User: How does this nanobody sit on its target, a bacterial CHP02436-containing protein?

Target: MTPPFDICDRAFQFSIRVVKLCSFLHKISGVAREISKQLIRSGTSIGANVEESRAAQSPADFIHKLEIALKEARETRYWLKLIVATAIVPERRLLSLLSEINELMNIIAAIIIKSKQNRTKPF

Starting design: QLQLVESGGGLVQAGGSLRLSCTASGSILLQGWFRQGPGKEREFVAYIILLNGSTYYADSVKGRFTISRDNAKNTLYLQMNSLKSEDTAVYYCAAAQISGYRLYRVWGKGTRVTVSS

A model of the two together, with the target as the first chain:
């Protein structure tokens, strides 16, 4: 059970699911294997950058790390959509991952926007 | 300090309805409900992202529970319909807040909901 407000753990659990999916894709075909190489890099980078944001040295660094995580999340969603669109994996098998990546993107975007708003307020 | 004040719990018959409220005392970005039934681990119920109003529900409550916010009152609601004995739990409000460049999570004290047959 992953609490929706523990974004770091939640992104880590997503990374685990991406690794498992990519292991499956590796066994299907050469095309699936090539897509899996892109997917594993982008999909695990989300959590890595969220983790890095927890060690941020400044508000600007925090926002920057999360902006990278959001960029990686958008790329990850693209690869998942591509896998579905090309029928490499049936959509029903990826609904949970697609739902989770959309949710992570919304949360990360909300954190970024709120953090930017906090920076513009007087001390 | 962010504080969450819950209300609305009580005893209700199966098939009935209750509405839970949670008022936040500060600026937040996420707010939601969790619950812990007898002898069970705390589980997610529903949450809302304040930025865009997106709502998310656990499968076990979809179609029966509705989460909403009154932004002017900084208050979260959980409308619980078609209640079942399995919904018996202590319901906890939770919120996420950014302070400095850290993300913090705060819990309310909980409100008990008992569904009798």
């Amino acid at each position: 059970m992953t609490p929706p407000f523990d974004i770091c753990d939640r992104a880590f659990q997503f990374s685990i699911r991406v690794v498992k999916l990519c292991s499956f894709l590796h066994k299907i075909s050469g095309v699936a294997r090539e897509i899996s190489k892109q997917l594993i890099r982008s999909g695990t980078s989300i959590g890595a950058n969220v983790e890095e944001s927890r060690a941020a040295q400044s508000p600007a660094d925090f926002i920057h790390k999360l902006e990278i995580a959001l960029k990686e999340a958008r790329e990850t969603r693209y690869w998942l959509k591509l896998i579905v669109a090309t029928a490499i994996v049936p959509e029903r098998r990826l609904l949970s991952l697609l739902s989770e990546i959309n949710e992570l993107m919304n949360i990360i975007a909300a954190i970024i926007i709120k953090s930017k708003q906090n920076r513009t307020k007087p001390f | 300090q962010l504080q969450l004040v819950e209300s609305g719990g009580g005893l209700v018959q199966a098939g009935g309805s209750l509405r839970l409220s949670c008022t936040a005392s500060g600026s937040i970005l996420l707010q939601g409900w969790f619950r812990q039934g007898p002898g069970k681990e705390r589980e997610f119920v529903a949450y809302i992202i304040l930025l865009n109003g997106s709502t998310y529900y656990a499968d076990s409550v979809k179609g029966r529970f509705t989460i909403s916010r009154d932004n002017a009152k900084n208050t979260l609601y959980l409308q619980m319909n078609s209640l079942k004995s399995e919904d018996t739990a202590v319901y906890y409000c939770a919120a996420a807040q950014i302070s400095g460049y850290r993300l913090y999570r705060v819990w309310g004290k909980g409100t008990r909901v008992t569904v009798s047959s």

Model: Every structure and binding effect here is a computed prediction, not a measurement. Numbering is sequential along each chain, not by antibody convention.

Binder L30, F34, F44, Y47, A94 and R105 gather around target P4 and F5. Y47 also hydrogen-bonds to target R10 and E103. Binder L29, I49, L51, Y56 and I98 line the target helix from E103 to K114, while binder Y101 rests against target A56, S58, P59 and F62.

User: Is this binder improved by Y47->D?

Model: It appears not; predicted binding worsens greatly. The tyrosine covers target P4, F5 and I107 besides making its hydrogen bonds. Aspartate probably cannot span that space and may repel target E103, but the variant cannot be placed reliably.

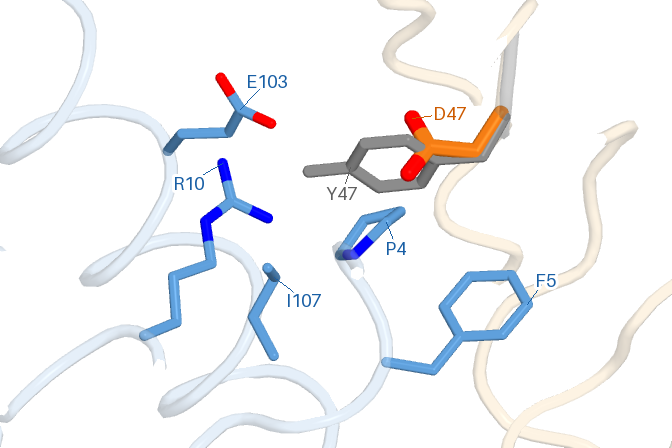
Y47->D laid onto the earlier pose near target F5, R10 and E103, with the old side chain gray, the new orange and target residues blue. The close-ups each come from a single predicted structure, whose polar contacts are dashed; the text counts only contacts that most of the models share.

User: Does the L30->A variant bind less or more avidly than the running best?

Model: Far less avidly, by prediction. Leucine lies against target F5, and with alanine no dependable binding position emerges. The starting design seems to rely on that hydrophobic contact.

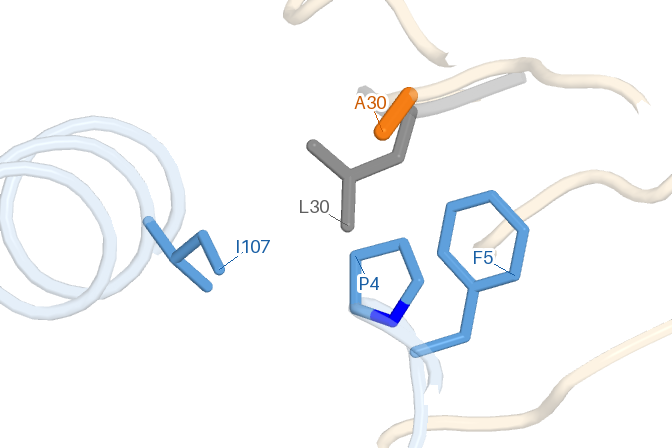
L30->A beside target P4, F5 and I107.

User: Gain, loss or no change from Y101->F/R102->E?

Model: Essentially no predicted change. Phenylalanine keeps the ring's contacts with target A56, S58, P59 and F62. Glutamate forms a salt bridge with target R54, which the arginine only grazes. Despite the complementary charges, the starting design remains the running best.

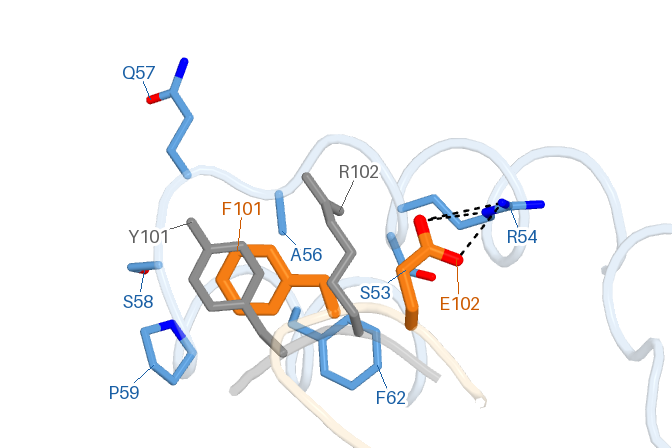
Y101->F/R102->E beside target R54, P59 and F62.

User: Does I98->L improve the binder?

Model: It appears so in the predictions, and this mutation carries forward. Both isomers contact target I111 and K114, so the benefit may lie in how their neighbors settle. Binder L29 shifts from target A110 to K114, and binder Y101 gains a hydrogen bond to the target's S58 backbone, although binder R102 nears the similarly charged target R54.

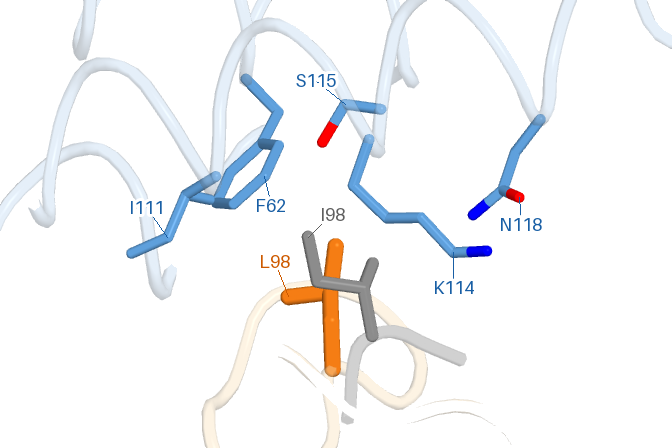
I98->L beside target F62, I111 and K114.

User: Is binding weaker or stronger with R102->Y/R105->Y?

Model: Weaker, as modelled. Binder Y102 removes the like-charge pairing but hardly reaches target R54. Binder Y105 keeps target F5, adds P3 and D6, and hydrogen-bonds to the backbone of F5 and D6. These contacts do not explain the loss, and neither mutation can be blamed alone.

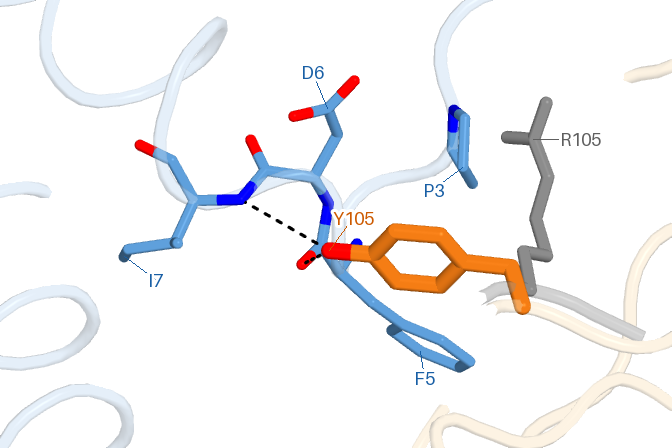
R105->Y beside target P3, F5 and D6.

User: Gain, loss or no change from S54->D?

Model: A predicted loss. Serine only brushes target N106, whereas aspartate hydrogen-bonds to it. Drawing a charged group partly out of water may cost more than that bond returns.

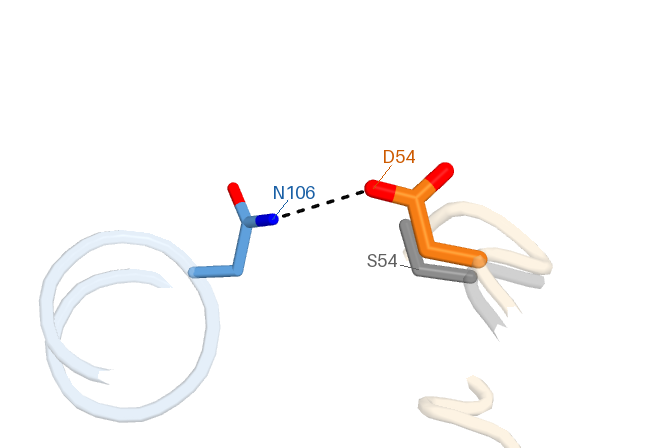
S54->D beside target N106.

User: Is the running best improved by L29->V/R105->I?

Model: It is predicted to be, and both mutations are kept. The smaller valine retains target I111 and K114 and adds A110. Isoleucine replaces a charged side chain against target F5, plausibly suiting that nonpolar ring. Binder L98 also reaches target S115. This step does not separate the two mutations' contributions.

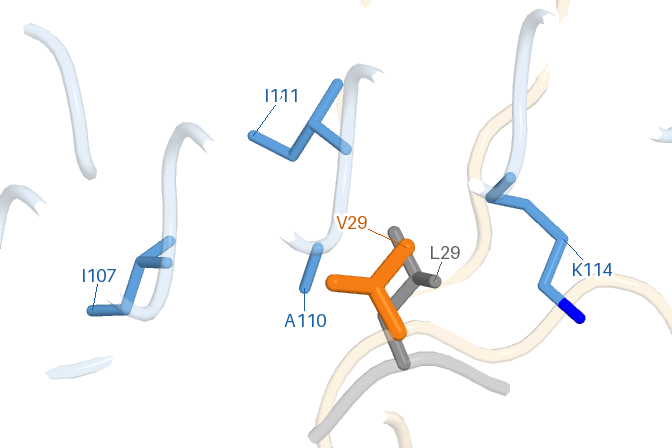
L29->V beside target A110, I111 and K114.

User: Does the I49->H/N52->D variant bind less or more avidly?

Model: Much less avidly, the prediction says. In the running best, binder I49 lies against target N106 and I107, and binder N52 hydrogen-bonds to N106. The variant has no trustworthy placement. Added polarity and charge may suit this helix face poorly, but either mutation could be responsible.

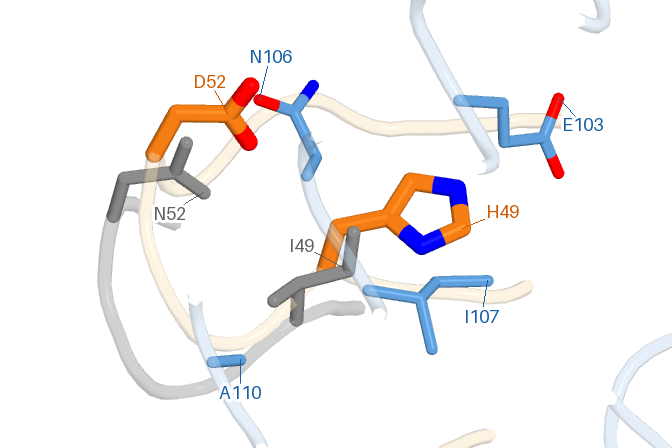
I49->H/N52->D laid onto the earlier pose near target E103, N106 and I107.

User: Gain, loss or no change from Y47->F?

Model: A large computed loss. The ring still meets target P4, F5 and I107, but contact with E103 and the hydrogen bonds to R10 and E103 disappear. Phenylalanine lacks only the hydroxyl, which suggests those bonds matter greatly.

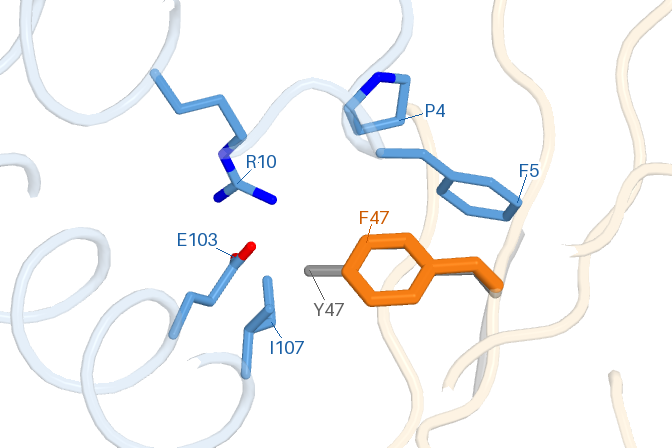
Y47->F beside target F5, R10 and E103.

User: Does Y101->V improve the binder?

Model: It appears not; predicted binding hardly changes. Valine keeps target P59 and F62 while giving up A56, S58 and the backbone hydrogen bond, so those loop contacts seem dispensable.

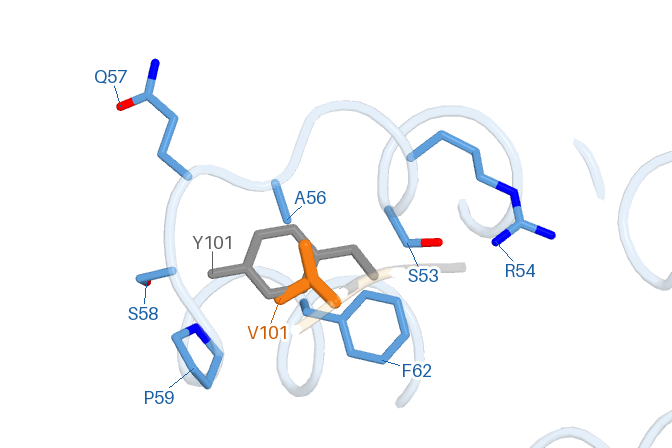
Y101->V beside target S58, P59 and F62.

User: Is binding weaker or stronger with Y101->H?

Model: About equal, as modelled. Histidine loses target P59, and the backbone hydrogen bond moves from target S58 to A56. The position seems to accept varied chemistry, and the tyrosine stays.

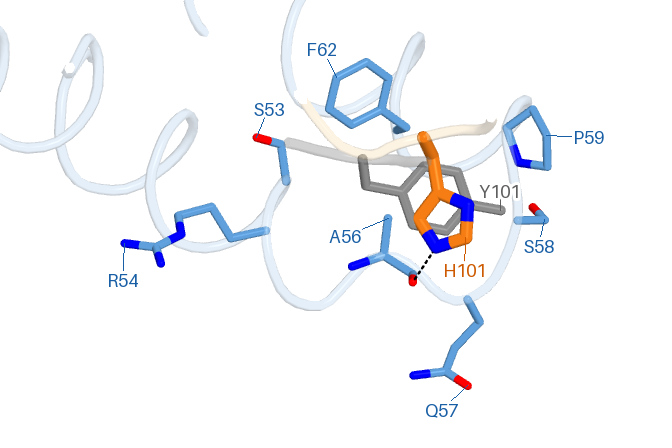
Y101->H beside target A56, S58 and F62.

User: Gain, loss or no change from A96->L?

Model: A predicted gain, giving a new running best. Alanine sits against target F5, yet leucine only skims F5 and I7, so direct contact does not explain it. The effect may be indirect: binder L30, F34 and A94 gain contacts with target I107, P4 and F5, respectively, though some contacts elsewhere lapse. Binder R102 also no longer holds its charge close to target R54.

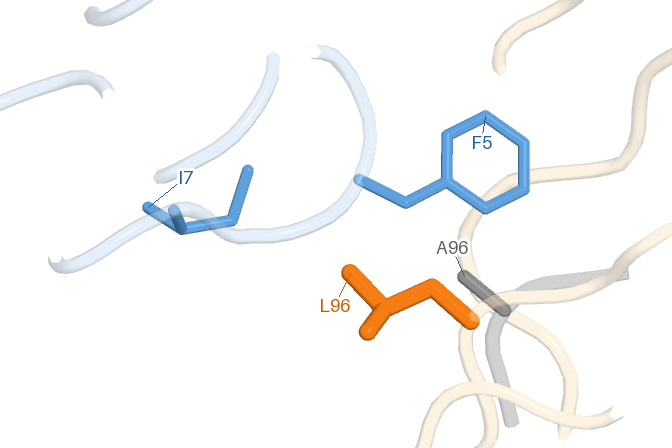
A96->L beside target F5 and I7.

User: Is this binder improved by Q31->M?

Model: It appears not; computed binding stays about level. Both side chains only graze target F5, so the more hydrophobic methionine probably has little surface to bury.

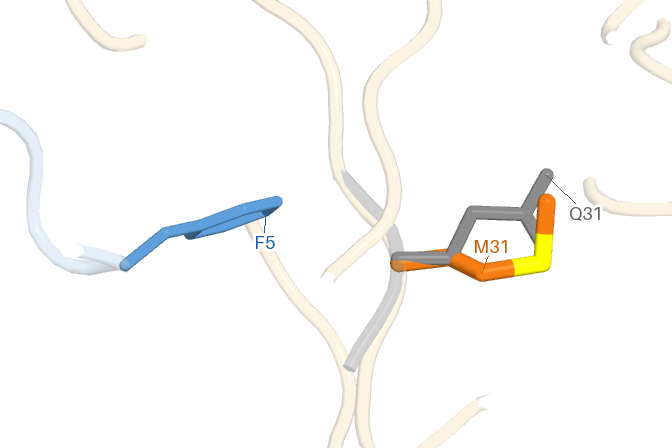
Q31->M beside target F5.

User: Does the I28->Y/I49->M variant bind less or more avidly?

Model: Less avidly, by prediction. Binder position 28 scarcely meets target K114 either way. Methionine keeps target N106 and adds I107, but binder S27 loses its hydrogen bond to target N118, and binder V29 and Y47 ease away from target K114 and E103. The pair may disturb the fit along the helix.

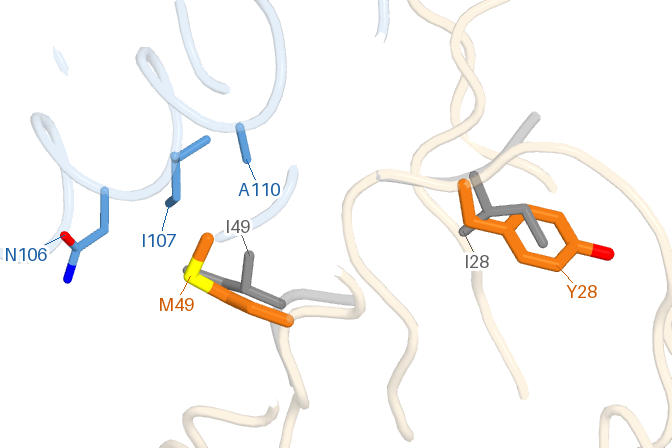
I28->Y/I49->M with target N106, I107 and A110.

User: Gain, loss or no change from Y101->H, now that the binder carries L96?

Model: No appreciable predicted change. Histidine keeps target A56, S58, P59 and F62, drops Q57, and bonds to the backbone of A56 in place of Q57. It looks like an even trade and is not kept.

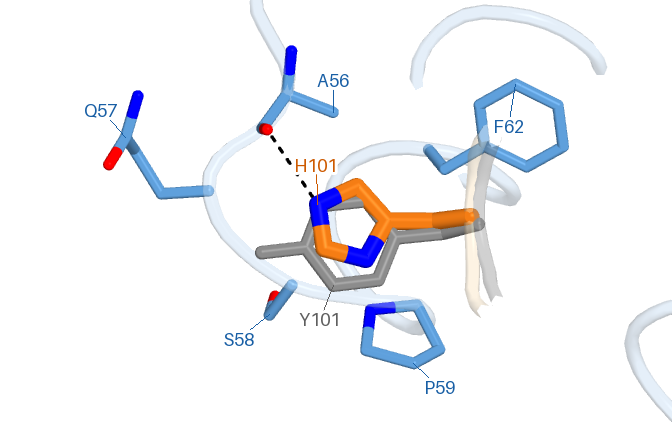
Y101->H beside target A56, Q57 and P59.

User: Is the running best improved by L30->A/Y101->H?

Model: It appears not; predicted binding is about the same. Alanine keeps target F5 but loses I107, and histidine again bonds to the target's A56 backbone. L30->A is very costly in the starting design, so context seems to matter. Binder L96 now settles against target F5 and I107 and may stand in for the missing leucine, though this step does not isolate that effect.

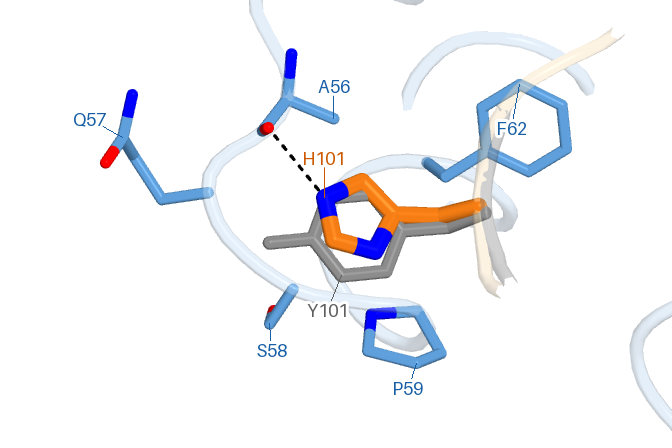
Y101->H beside target A56, S58 and F62.

User: Which design is best overall?

Model: The one carrying L29->V/A96->L/I98->L/R105->I. Its interface is confidently modelled, and it is predicted to bind far better than the start.

Final design: QLQLVESGGGLVQAGGSLRLSCTASGSIVLQGWFRQGPGKEREFVAYIILLNGSTYYADSVKGRFTISRDNAKNTLYLQMNSLKSEDTAVYYCAALQLSGYRLYIVWGKGTRVTVSS

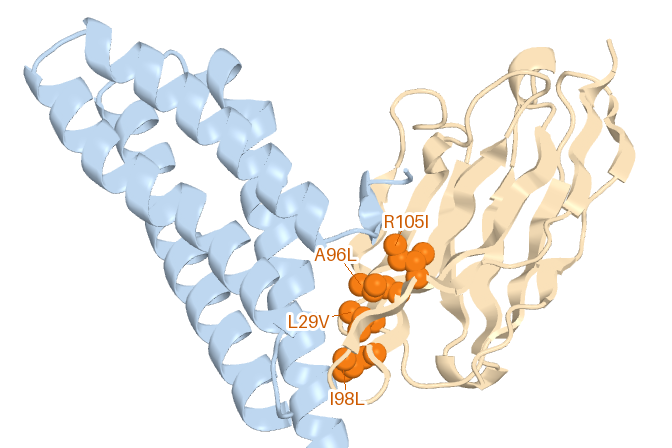
The final complex, with the target pale blue, the binder pale orange and side chains differing from the start as orange spheres.

User: What does this target want from a binder?

Model: The predictions favor a hydrophobic enclosure for target P4 and F5, built from binder L30, F34, F44, A94 and I105, with L96 nearby. They strongly favor tyrosine at binder position 47, whose hydroxyl reaches target R10 and E103. Along the target helix from N106 to S115, they favor aliphatic side chains: binder V29, I49, L51 and L98. Binder position 101 is permissive, with every side chain tried still meeting target F62.

They argue against replacing binder Y47, placing aspartate at 54, or shrinking L30 without nearby hydrophobic support, and against the pairs I49->H/N52->D, I28->Y/I49->M and R102->Y/R105->Y. Overall, they favor refining the nonpolar fit while preserving Y47's hydrogen bonds over adding new polar groups.